User: The target is ribosomal protein bS20 from Candidatus Uhrbacteria bacterium: MPNKANAWKALRQSEKRAARNTGIHEGISYLRRQYQKSIAAKDAAIATTAFRALQRALDRAAGKGILKANTVSRLKSRAMEKLQKLG
The starting minibinder is: QQSEEDEELEDIYEEIVAAVRAIIAAVVAAQGGGEEAEEEEEEEFEQDLQEVRDEIRRFAEQQQQQEQQQQ
Where do they meet?

Expert: Binder helix 1 lies against a hydrophobic patch around target Ala50, Leu54 and Leu58, while helix 2 pairs acidic side chains with target Arg74, Arg78 and Lys82. All structures and outcomes here are computed, with no experimental confirmation.

User: Take the best design so far as the baseline for each variant. Characterise the effect of D11A with A18M.

Expert: Neutral: predicted binding is about the same, so the baseline stays. In helix 1, position 11 has no stable contact either way. Position 18 moves from target Ile28 to Leu31 as the pose shifts.

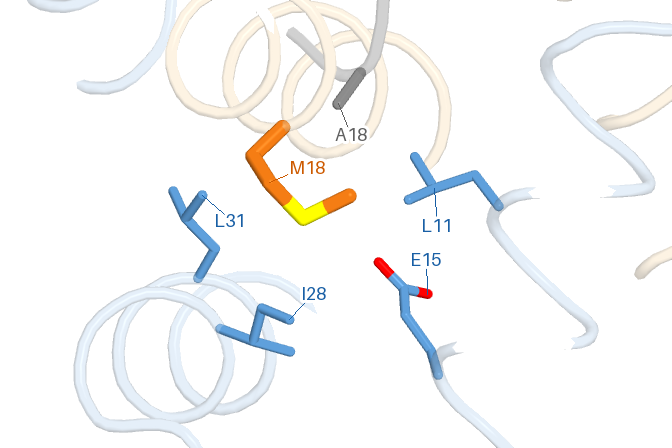
A18M near target Leu11, Glu15, Ile28 and Leu31, with the old side chain gray, the new orange and target residues blue. Dashes in these pictures mark polar contacts in a single prediction; the text counts only contacts that most of the models share.

User: What would you expect from E51D with F59V?

Expert: Expect much weaker binding. The variant has no reliable pose. In baseline helix 2, Glu51 pairs with target Arg74 and Phe59 covers target Gly65 and Ile66; shorter side chains may not reach.

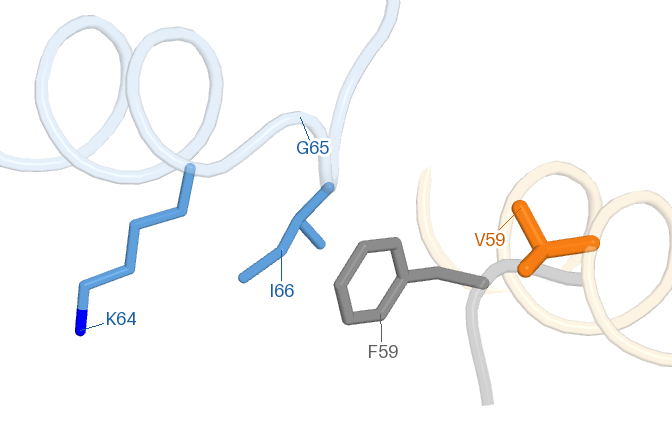
F59V overlaid on the baseline pose, near target Lys64, Gly65 and Ile66.

User: Does combining E15F, A22T and F59Y strengthen, weaken or preserve binding?

Expert: Strengthens, by this estimate, and all three substitutions enter the baseline. Position 15 trades a salt bridge to target Arg60 for a ring nestled among Ile24, Gly27, Ile28, Leu31, Ala53 and Ala57. Binder Thr22 hydrogen-bonds to the target's Leu31 backbone and meets Gln34, Tyr35 and Ala50, where alanine only grazed Ala50. Binder Tyr59 keeps phenylalanine's contacts. Binder Asp11 and Glu14 also gain polar partners in target His25 and Arg32. Burying more hydrophobic surface plausibly helps, though no substitution is isolated.

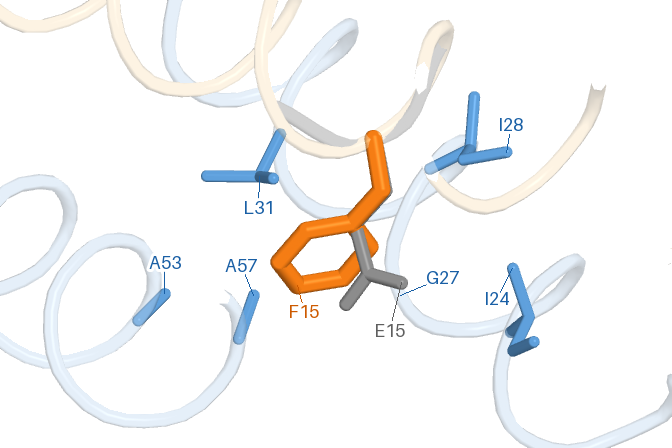
E15F, with the old binder overlaid on the new pose, among target Ile24, Ile28, Leu31 and Ala57.

User: Characterise E7I with Y59E.

Expert: Strongly unfavourable: predicted binding suffers, and no dependable pose emerges. Binder Glu7 only brushes target Asn21, whereas Tyr59 covers target Gly65 and Ile66, a surface that probably suits a ring better than a charge.

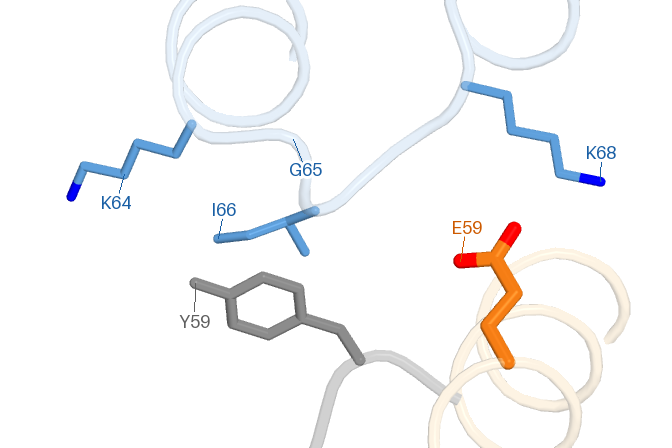
Y59E overlaid on the baseline pose, near target Gly65, Ile66 and Lys68.

User: What should I expect from D11E, I12N and A18M?

Expert: Expect roughly unchanged binding. Binder Glu11 keeps the hydrogen bond to target His25, and position 12 stays marginal. Binder Met18 reaches beyond target Leu31 to Arg32 and Tyr35, but binder Ala19 loses Leu31, perhaps cancelling the gain.

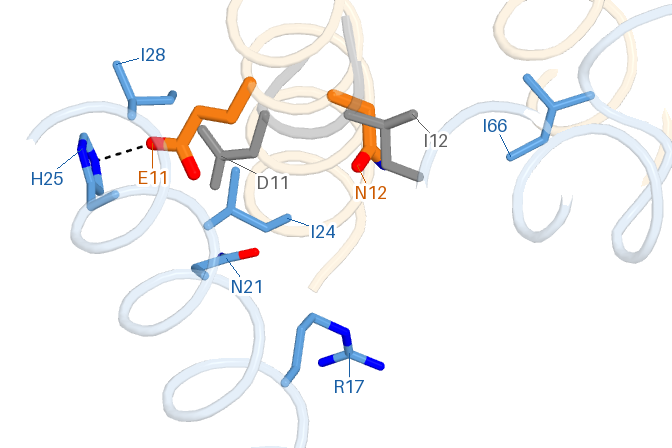
D11E and I12N near target Ile24, His25 and Ile66.

User: What is your estimate for E5Q with E44F?

Expert: Binding is preserved, by this estimate. Binder position 5 stays unengaged. In helix 2, position 44 swaps its salt bridge with target Lys82 for packing against Arg78 and Lys82, apparently an even trade.

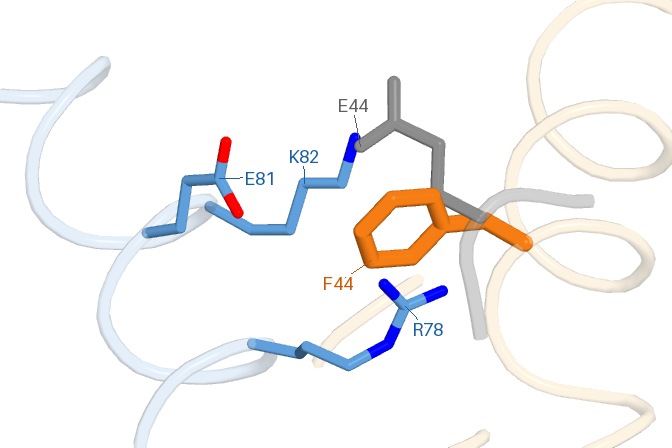
E44F near target Arg78, Glu81 and Lys82.

User: Characterise A19V, L49M and V52D together.

Expert: Very unfavourable: predicted binding drops, leaving the pose uncertain. Binder Ala19 sits against target Leu31 and Leu54, where valine may crowd. Binder Val52 meets target Leu67, a poor partner for a carboxylate, while binder Leu49 only skims target Leu75.

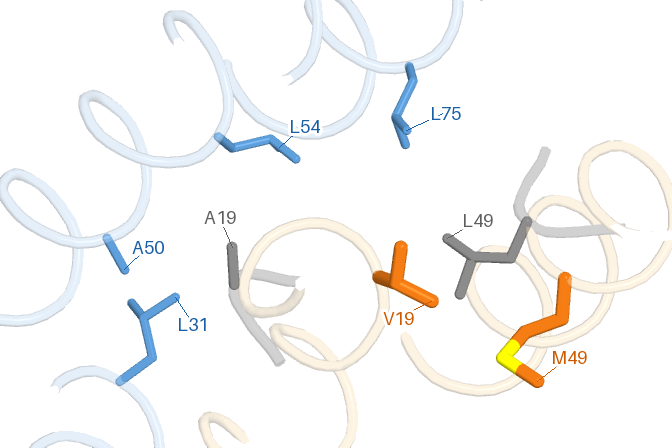
A19V and L49M overlaid on the baseline pose, near target Leu31, Leu54 and Leu75.

User: What would A18D, A26L and F45Q do?

Expert: Expect far weaker binding. Binder Asp18 loses target Leu31, binder Leu26 exchanges target Ile46 for Ser38, and binder Gln45 gives up target Leu75 and Ala79. The hydrogen bond to target His25 also goes. Added polarity at hydrophobic contacts and bulk at 26 could each contribute.

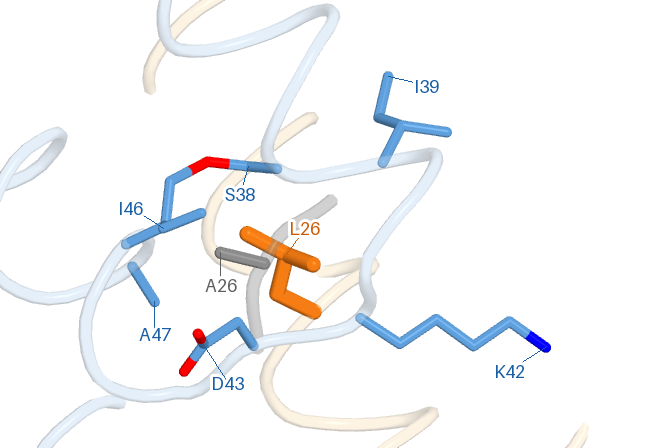
A26L near target Ser38, Ile46 and Ala47.

User: Does Q31N with E38I strengthen, weaken or preserve binding?

Expert: Weakens it greatly, by this estimate, with no trustworthy pose. Binder Gln31 hardly reaches target Lys85 and Leu86. Binder Glu38 hydrogen-bonds to target Tyr35, which isoleucine's side chain cannot do, a possible cause.

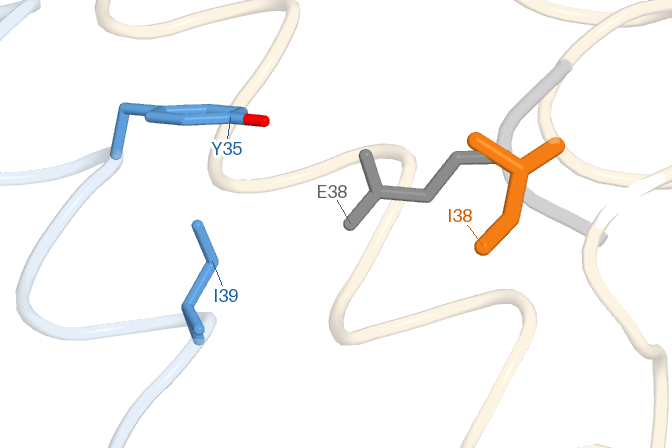
E38I overlaid on the baseline pose, near target Tyr35 and Ile39.

User: Characterise E5L with F45V.

Expert: Favourable: predicted binding improves, and both substitutions join the baseline. Binder position 5 still has no lasting contact. Binder Phe45 touches target Leu75, Arg78, Ala79 and Lys82, whereas valine keeps only Arg78. However, binder Val20 now reaches target Leu75, and binder Ile24 meets target Lys82. The smaller residue may let helix 1 settle closer, though E5L could contribute too.

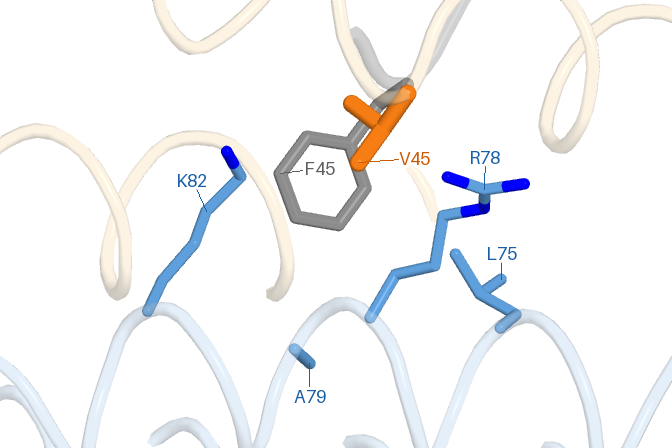
F45V near target Leu75, Arg78, Ala79 and Lys82.

User: What would you expect from E55F with Y59S?

Expert: Expect much weaker binding, without a convincing pose. Binder Glu55 hydrogen-bonds to target Thr71 and the Lys68 backbone. A phenyl ring cannot replace those bonds, and serine at 59 probably leaves target Ile66 less covered.

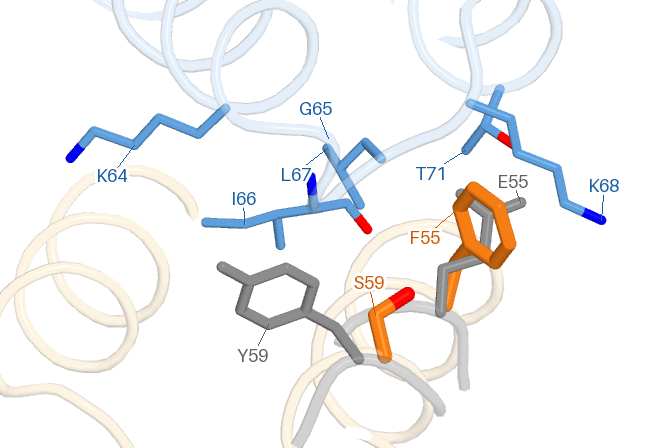
E55F and Y59S overlaid on the baseline pose, near target Ile66, Lys68 and Thr71.

User: What is your estimate for E4R, A25V and V45I?

Expert: Binding weakens, by this estimate. Binder position 4 loses a faint touch with target Arg17, and 25 stays on target Tyr35. Binder Ile45 adds target Leu75 and Lys82, but helix 1 loses its bonds to target His25 and Arg32. Added bulk may displace that helix.

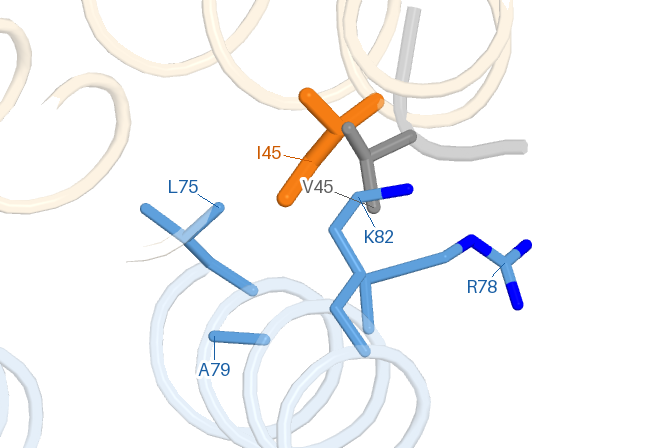
V45I near target Leu75, Arg78 and Lys82.

User: Characterise R21K with Q31N.

Expert: Neutral: modelled binding hardly changes. Binder Lys21 loosens arginine's contact with target Tyr35, while binder Asn31 gains a hydrogen bond to the target's Lys85 backbone.

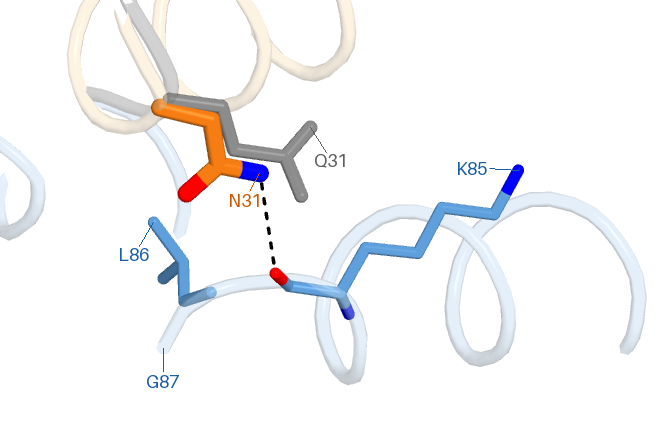
Q31N near target Lys85, Leu86 and Gly87.

User: What would Q31N with V52I do?

Expert: Expect similar binding. Binder Asn31 makes that backbone bond again, and binder Ile52 extends from target Leu67 to Thr71 and Leu75. The contacts do not explain why no benefit follows.

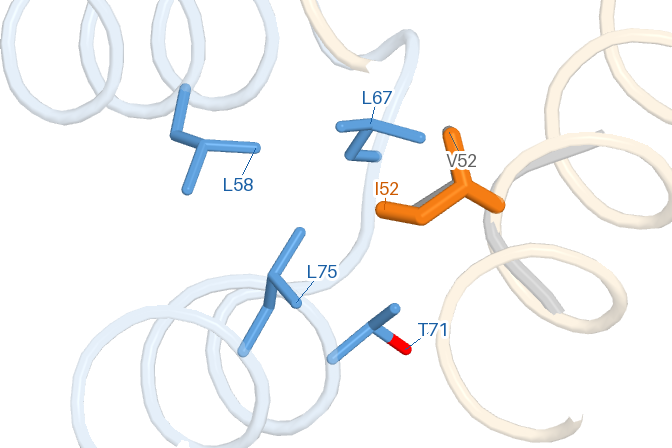
V52I near target Leu58, Leu67, Thr71 and Leu75.

User: Does Q31N with E55Q strengthen, weaken or preserve binding?

Expert: Preserves it, by this estimate. Binder Asn31 bonds to the backbone of target Lys85 and Gly87. Binder Gln55 retains the hydrogen bonds to target Lys68 and Thr71, suggesting that they matter more than charge.

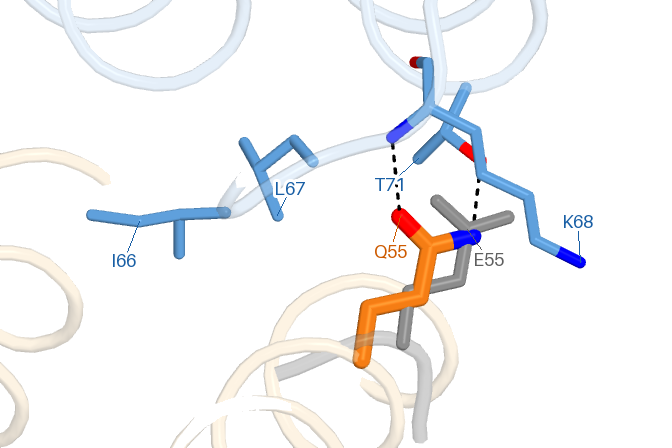
E55Q near target Leu67, Lys68 and Thr71.

User: Characterise E4D with E55T.

Expert: Strongly unfavourable: predicted binding suffers, and the pose is unresolved. Binder Glu4 only grazes target Arg17, so the likelier cause is that threonine at 55 is too short to bond with target Lys68 and Thr71.

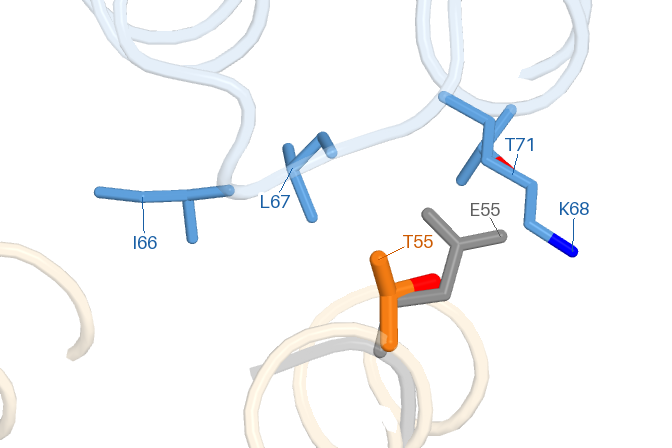
E55T overlaid on the baseline pose, near target Lys68 and Thr71.

User: What would you expect from E14Q with E44R?

Expert: Expect weaker binding. Binder Gln14 loses the salt bridge to target Arg32 and most contact with Ile28. Binder Arg44 replaces another salt bridge with positive charge beside target Lys82 and Lys85, probably causing repulsion.

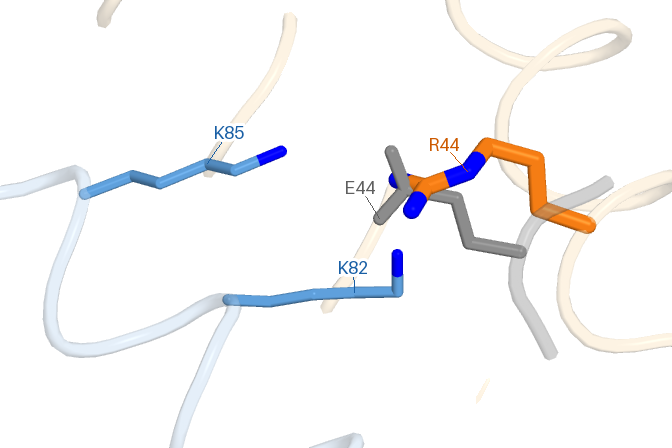
E44R near target Lys82 and Lys85.

User: Which design comes out best?

Expert: The predictions favour the one carrying E5L, E15F, A22T, F45V and F59Y: QQSELDEELEDIYEFIVAAVRTIIAAVVAAQGGGEEAEEEEEEEVEQDLQEVRDEIRRYAEQQQQQEQQQQ

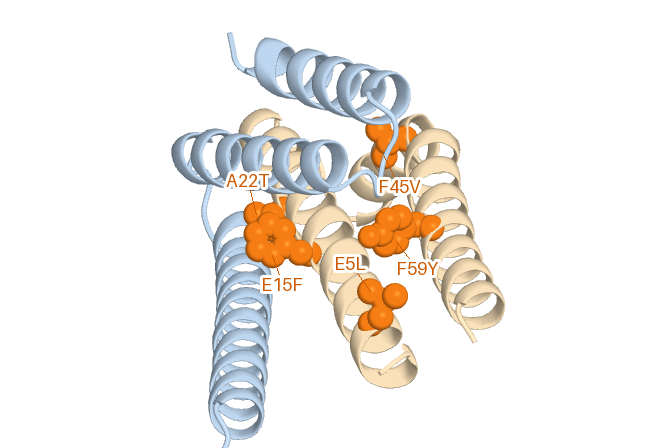
The whole final complex, with the target pale blue, the binder pale orange and side chains that differ from the start as orange spheres.

User: What does this target want from a binder?

Expert: The predictions favour a hydrophobic face on helix 1: Phe15 between target Ile28 and Ala57, and Ile16, Ala19, Val20 and Ile23 around target Leu54, with binder Thr22 adding a hydrogen bond. On helix 2 they favour compact Val45, valine or isoleucine at 52, glutamate or glutamine at 55, and an aromatic ring at 59. Acidic binder residues 14, 44 and 48 complement target Arg32, Lys82 and Arg78, while binder Glu38 bonds to target Tyr35.

They disfavour acids at binder positions 18, 52 and 59, small residues at 59, lost hydrogen bonds at 38 or 55, positive charge at 44, and possibly bulk at 19 or 26. Because every variant combines substitutions, these single-position preferences remain inferences.